Designing a minibinder for a DsrE family protein

The target is a DsrE family protein from Hyphomicrobiales, possibly a single domain of it.

Target sequence: MRRLVGVLAIGLTWLATIGFAHAQDARYGKVKVVYHLNGDGAPDAKGYMQAMRNIRNHIDAVGKGNADVKVVMHGDGLGILKVAKTNLGLQGEVADLKSTHKVQFVVCKNTLTQRKIDPDKDLFDVVGEDVVPSGVAELSYLQTKGYTYIKP

Starting binder sequence: SSRYDRELRKLQRQERRLRRRLDDNKKFSRAVRRKREEFERRGDPKSRAQVAQLRKIEAALRRLRNALRQDIRQIQRDIREVERERRRAS

Predicted complex (target, then binder):
Amino acid sequence: MRRLVGVLAIGLTWLATIGFAHAQDARYGKVKVVYHLNGDGAPDAKGYMQAMRNIRNHIDAVGKGNADVKVVMHGDGLGILKVAKTNLGLQGEVADLKSTHKVQFVVCKNTLTQRKIDPDKDLFDVVGEDVVPSGVAELSYLQTKGYTYIKP
Amino acid sequence: SSRYDRELRKLQRQERRLRRRLDDNKKFSRAVRRKREEFERRGDPKSRAQVAQLRKIEAALRRLRNALRQDIRQIQRDIREVERERRRAS
């Protein structure tokens, strides 16, 4: 968003006069994080639901607007978007994370090819811009851009 | 082809993919609504709890649909700008 953070950063010289409280600092600050999904979500998509809950809890703890979150899916992990087409609970969680929390769901092209998955037909809410050449290469690349890595 | 023609083809492909995603969202939303209406007709306490969850899902799909509409409008503006630039360069 705008440079409001930069304006507030002058406040240290003003703490005594403006009453600016150091307690306004967030413990976690602004973060960039990539979640690595490669599991099948067993049993009955409960593993997928747990992963979505972990991401939501992370965003809630950091504060809305303070987390740039990407979810990189490869291997069995693409199943989350396949299952979300029919599992309404999972569909709702994915849709909410994407819309309210701006979470990006990143799809591995190698997995699409190996498993003959058509992302337009088989996966929930994927466009070509969500597809990267390799999920593991994307995980490596994002870490060079300051994204911390989490395997939920 | 020219730089402008390549950019227009890229934007047009992006628009078609977003419109497909919008159509799929509408289909998903209708399916959730139909399921919610089924549980509303039942009326028992377990069905009422499911209605509440289905309403949340519908709201999330609607927010995603609104974001898709905004993205489509932006792509349309980008297409018009590239077309204008191409006319000025010709």

Every structure and effect described here is computed, and none comes from a measurement.

What does Arg17Gln+Ala60Ile+Leu61Tyr+Arg63Phe do to the starting design? Predicted binding is greatly reduced, and the model cannot place the binder reliably, so the start remains the best design so far. There, Arg17 on the binder's first helix only grazes the target. On its second helix, Ala60 lies against the target's Ala95 and Asp96, Leu61 meets Phe124, and Arg63 forms a salt bridge with Asp96 and a hydrogen bond with Thr100. Phenylalanine can make neither bond, and the larger residues at 60 and 61 may crowd the interface.

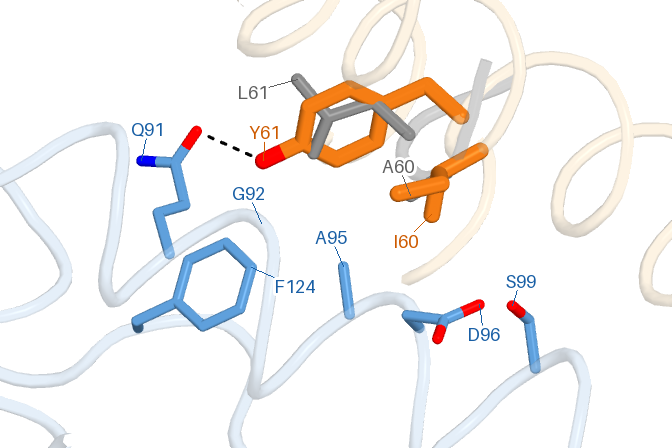
Ala60Ile and Leu61Tyr near the target's Ala95, Asp96 and Phe124, with old side chains gray, new ones orange and target residues blue. These views use one predicted model apiece and draw its polar contacts as dashes; the description keeps to bonds found in a majority of the models.

How does Ala67Val fare on the second helix? It is predicted to improve binding and is carried forward. Alanine makes no lasting contact, whereas valine reaches the target's Ser99, probably extending the packed surface. The binder's Leu61 also gains the target's Gln91 and Leu64 gains Phe124, although Arg21 loses a salt bridge to Asp130 and Phe28 leaves Lys85.

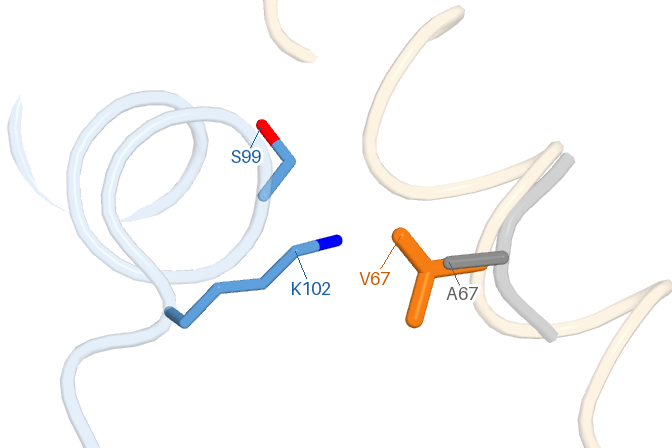
Ala67Val beside the target's Ser99 and Lys102.

What comes of Lys35Arg on the first helix? Predicted binding is essentially unchanged, so lysine stays. It rests against the target's Leu88, presumably through its hydrocarbon stem, while arginine keeps the charge but only brushes that leucine.

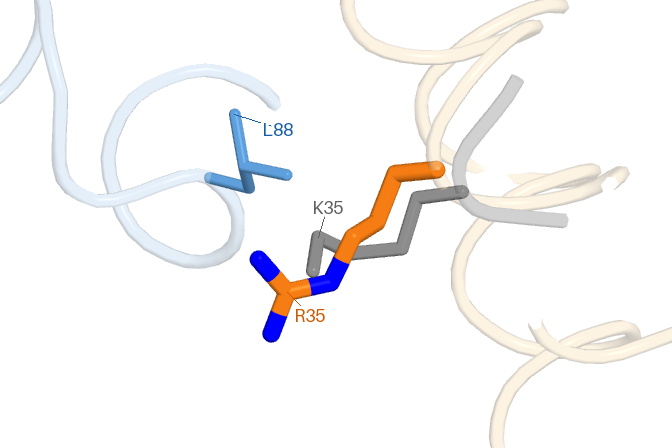
Lys35Arg beside the target's Leu88.

And Arg21Trp+Val32Leu+Ala60Gly+Arg63Gln? This variant is far less likely to bind, by the model, which finds no convincing placement for it. The binder's Arg21 normally lies along the target's Asp125 and Val127 and pairs with the aspartate's charge, and Val32 touches Leu88. The step removes the charges at both 21 and 63, and glycine at 60 may weaken the helix, but the causes cannot be separated.

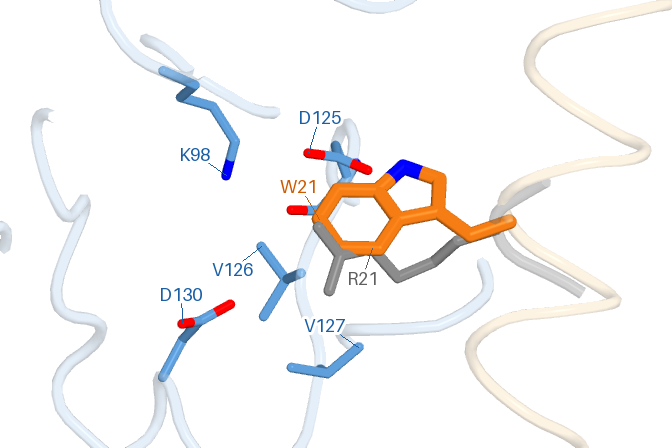
Arg21Trp laid onto the earlier design's pose, near the target's Lys98, Asp125, Val127 and Asp130.

What is the effect of Arg17Asp+Ile57Val, with a mutation on each helix? The pair is superior by the score and becomes the best design so far. Asp17 settles against the target's Val127, which arginine only skimmed. Val57 keeps isoleucine's contact with the target's Gly92 but gives up Leu88, which the binder's Leu54 now meets, and Phe28 returns to Lys85. Shorter side chains may let the helices seat better, though this step cannot say which matters more.

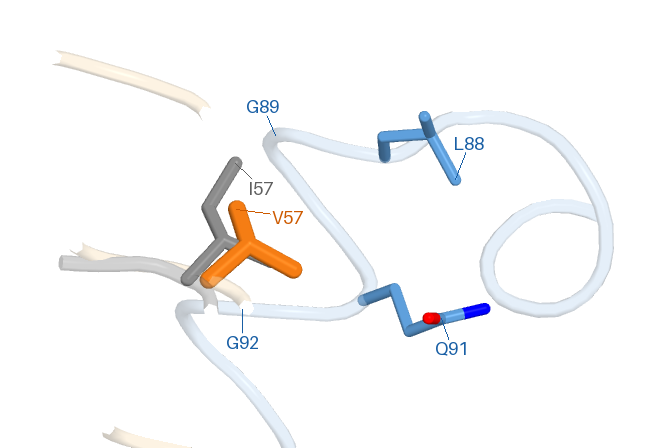
Ile57Val near the target's Leu88, Gln91 and Gly92.

Where does Arg20Phe+Val32Leu lead? It is predicted to impair binding severely and is dropped. The binder's Arg20 has a salt bridge to the target's Asp120 and a hydrogen bond to the backbone of Val126. Phenylalanine lies against Asp120 and Val127 but makes neither bond, a likely cost. Leu32 touches Leu88 more lightly than valine does, and the binder's Phe28 and Leu61 both lose Gln91.

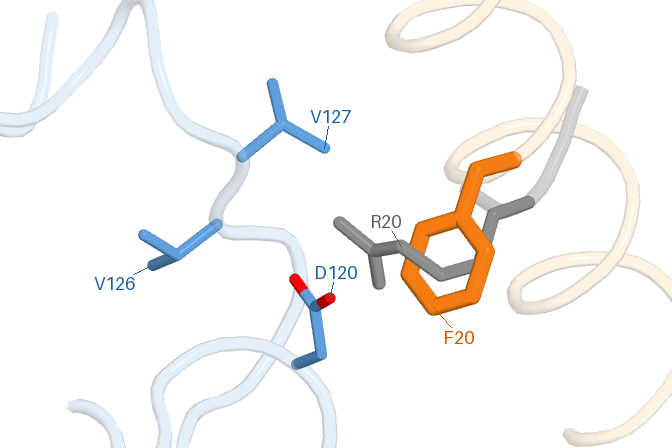
Arg20Phe near the target's Asp120, Val126 and Val127.

How does the second helix respond to Leu54Met+Leu61Phe+Arg63Glu+Leu68Phe? Predicted binding is sharply reduced, with no dependable model of the complex. Glutamate at 63 would put a negative charge beside the target's Asp96, where arginine supplies a positive one. The other mutations replace leucines next to the target's Leu88, Phe124 and, loosely, Asp125, so poor fit could also contribute.

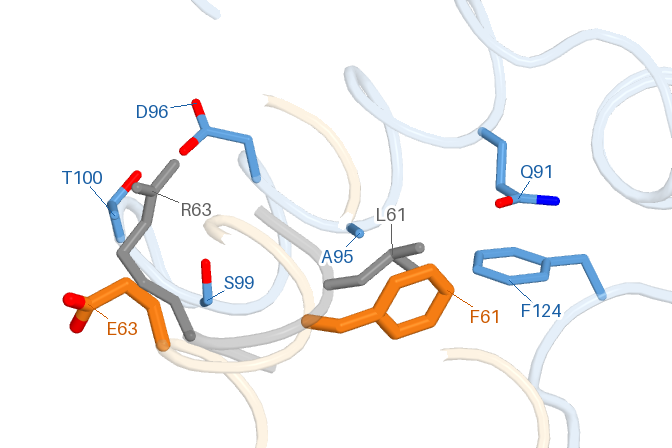
Leu61Phe and Arg63Glu near the target's Gln91, Asp96, Thr100 and Phe124.

What happens with Gln14Tyr+Leu68Ser? The variant is about as likely to bind as before, by the model, and is not kept. On the first helix, Tyr14 still leans on the target's Glu129 but lacks glutamine's hydrogen bond. Ser68 gives up leucine's faint contact with Asp125. Both positions seem tolerant, though new contacts, including a salt bridge from the binder's Arg21 to the target's Asp130, may offset a loss.

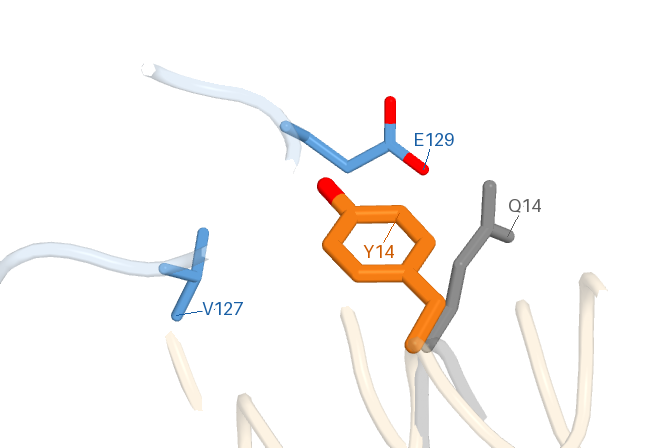
Gln14Tyr near the target's Val127 and Glu129.

What about Asp17Glu+Arg20Lys+Arg63Gln+Leu68Glu? It is inferior by the score and is set aside. Glu17 gains a hydrogen bond to the backbone of the target's Glu129 but approaches that residue's negative charge, and Glu68 similarly nears Asp125. Lys20 keeps the Asp120 salt bridge without the bond to Val126, while Gln63 trades its bonds with Asp96 and Thr100 for contact with Ser99. Repulsion and lost bonds plausibly outweigh the gains.

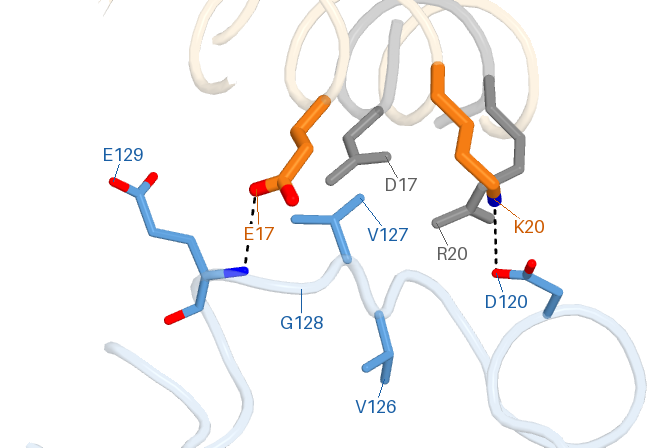
Asp17Glu and Arg20Lys near the target's Asp120, Val126, Val127 and Glu129.

What does the model make of Asp17Gln+Val57Ser+Leu61Thr+Arg63Leu? It finds the variant much less likely to bind and cannot settle on a position for it. Gln17 replaces the aspartate beside the target's Val127, polar residues replace the hydrophobic ones against Gly92, Gln91 and Phe124, and Leu63 cannot pair with Asp96. Losing packing and charge pairing together may be too much.

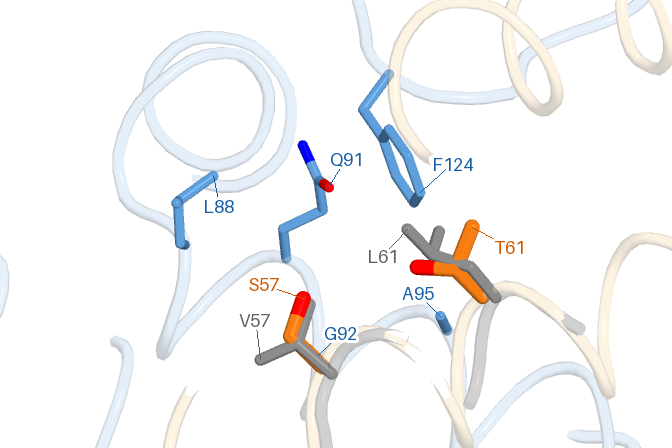
Val57Ser and Leu61Thr laid onto the earlier design's pose, near the target's Gln91, Gly92 and Phe124.

How does Leu54His+Leu64Met compare? It is far inferior by the score, so both leucines stay. His54 still meets the target's Leu88, and Met64 keeps Ala95 and Ser99 while adding Asp125. The binder's Ala60 loses Gly92 and Leu61 loses Gln91, hinting that the second helix sits differently, but the contacts hardly account for so large a drop.

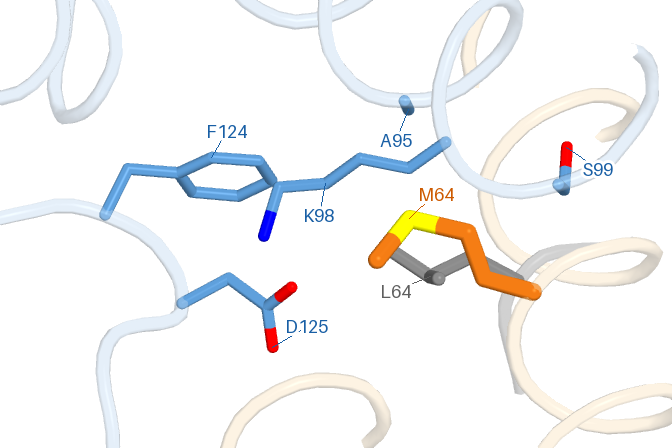
Leu64Met near the target's Ala95, Ser99 and Asp125.

What follows from Leu54Lys+Arg63Lys? Predicted binding is strongly reduced, and the pair is discarded. Lys54 still touches the target's Leu88, and Lys63 retains the bonds to Asp96 and Thr100. Only the binder's Phe28 loses a partner, Lys85, so the contacts leave the result largely unexplained. A charge beside hydrophobic Leu88 is one possible cost.

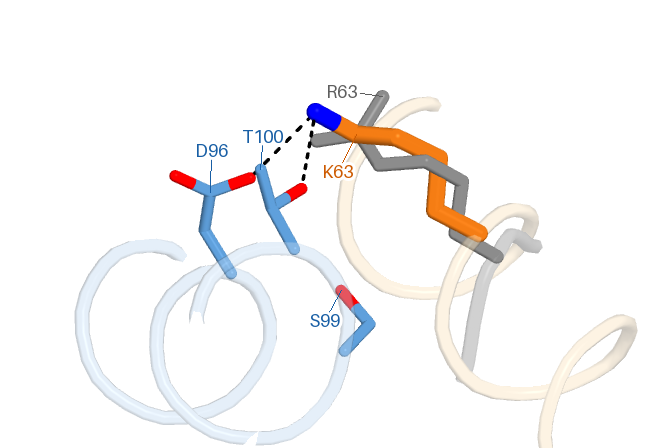
Arg63Lys near the target's Asp96, Ser99 and Thr100.

What does Ala31His+Lys46Gly+Val51Ala+Leu68Ile bring? The combination is more likely to bind, by the model, and all four mutations go into the best design so far. On the first helix, His31 reaches the target's Leu88, which alanine does not. Positions 46 and 51 on the second helix stay off the target, and Ile68 grazes Asp125 as leucine does. Extra cover for Leu88 is the visible gain, but histidine is not tested alone.

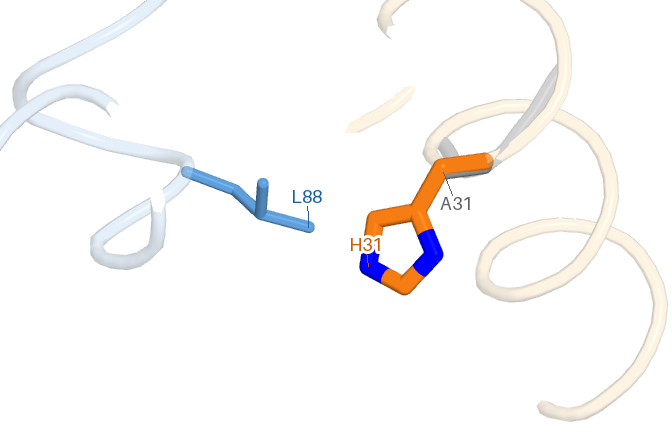
Ala31His beside the target's Leu88.

How does Gln14Ile+Leu61Ala+Arg63Ser+Leu64Val turn out? It is predicted to impair binding greatly and is not adopted. The binder shifts, and positions 14, 61 and 63 lose their hold on the target. Val64 meets Asp96 instead of Ala95 and Ser99, the binder's Arg20 switches from Asp120 to Asp125, and its Asp24 comes near that same negative charge. The shortened side chains probably no longer anchor the second helix.

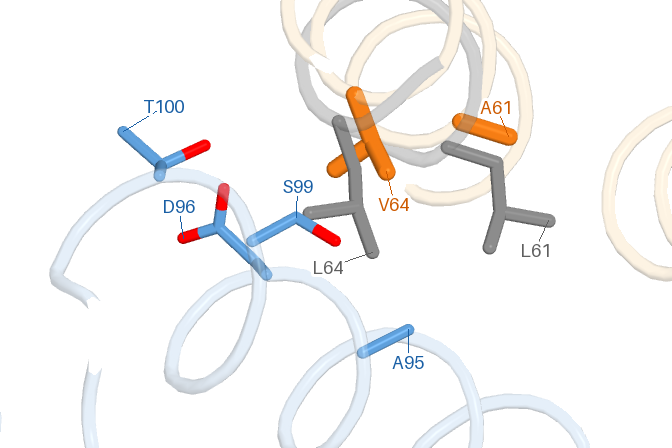
Leu64Val and Leu61Ala, with the old binder laid onto the new pose, near the target's Ala95, Asp96, Ser99 and Thr100.

What does Val32Ala do by itself? It leaves predicted binding about the same, and valine stays. Alanine only just reaches the target's Leu88, but the binder's His31, Lys35 and Leu54 also surround that residue and may make up the difference.

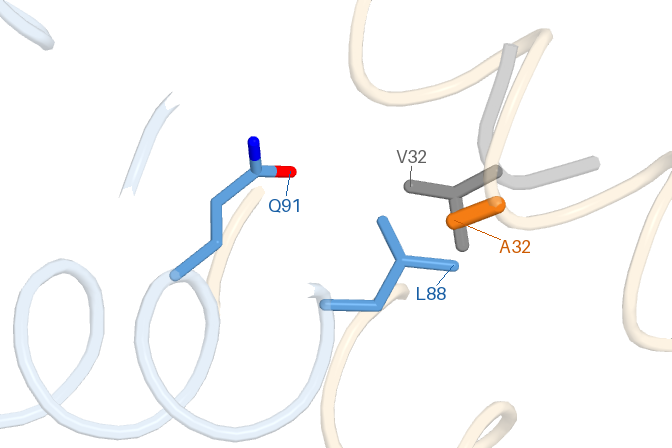
Val32Ala near the target's Leu88 and Gln91.

What if Val57Ile restores the starting residue? The variant is about level by the score and is not kept. Isoleucine touches the target's Leu88 as well as Gly92, while the binder's Leu54 loses Leu88 and Ala60 loses Gly92. This even trade suggests that Arg17Asp supplied the earlier gain, although the design has changed since.

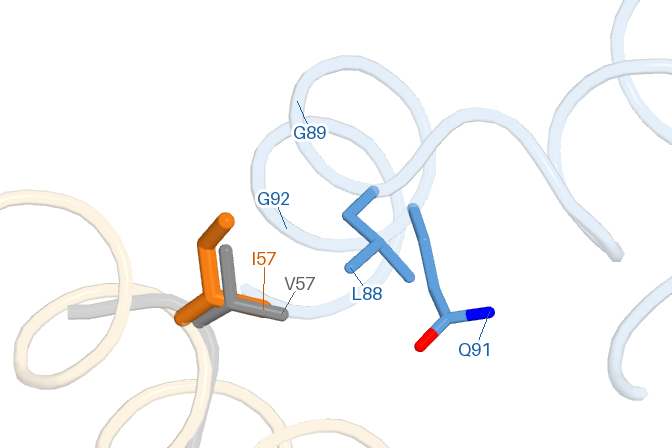
Val57Ile near the target's Leu88, Gln91 and Gly92.

What is the result of Arg13Gly on the first helix? Predicted binding is practically unchanged, and arginine is retained. Glycine forfeits a salt bridge with the target's Glu129, which may be worth little because it lies at the edge of the interface.

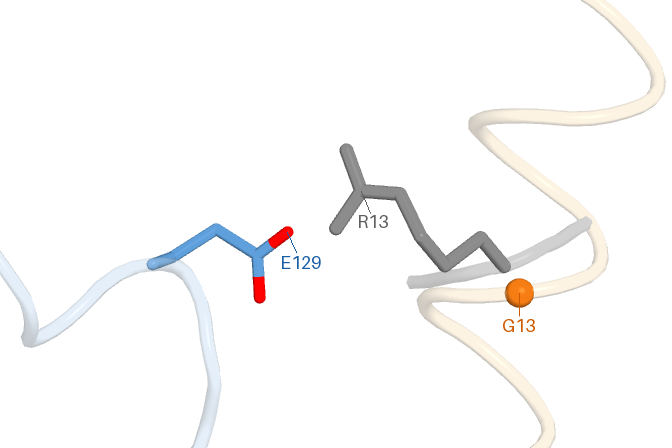
Arg13Gly beside the target's Glu129.

Which design is best overall? It is the one carrying Arg17Asp+Ala31His+Lys46Gly+Val51Ala+Ile57Val+Ala67Val+Leu68Ile. It is far more likely to bind than the start, by the model, and its interface is predicted with confidence.

Final binder sequence: SSRYDRELRKLQRQERDLRRRLDDNKKFSRHVRRKREEFERRGDPGSRAQAAQLRKVEAALRRLRNVIRQDIRQIQRDIREVERERRRAS

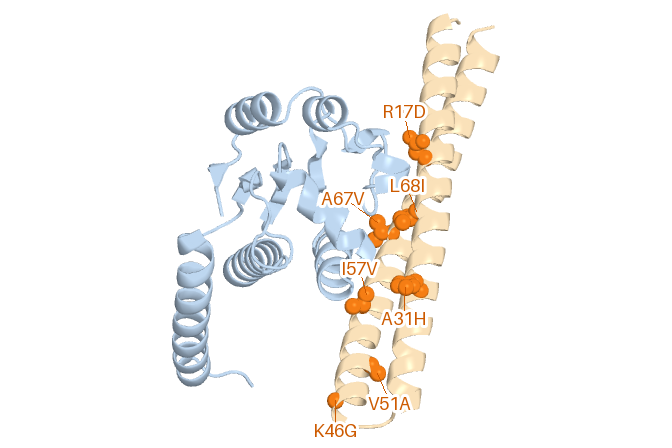
The whole final complex, with the target pale blue, the binder pale orange and side chains that differ from the start as orange spheres.

What does this target want from a binder? The predictions favor close, mostly hydrophobic packing along its helical surface from Lys85 to Ser99. The binder's Phe28 and Leu61 meet Gln91 and Phe124, while Leu54 and His31 help cover Leu88. Valine or isoleucine at 57, alanine at 60 and leucine at 64 follow Gly92, Ala95 and Ser99. Valine at 67, against Ser99, is the only gain traced to a single mutation, and aspartate at 17 appears to suit the spot beside Val127.

The predictions also favor arginines at binder positions 20, 21 and 63, facing the target's Asp120, Asp125 and Asp96. Every variant replacing one of these, or leucine 54, 61 or 64, fares worse, though always with other mutations present. Positions 13, 14, 32, 35 and 68 tolerate at least some change. The changes to avoid, by the model, are lost charge pairs at those aspartates, acidic side chains close to the target's own, and markedly bulkier, smaller or more polar residues along the packed face of the second helix.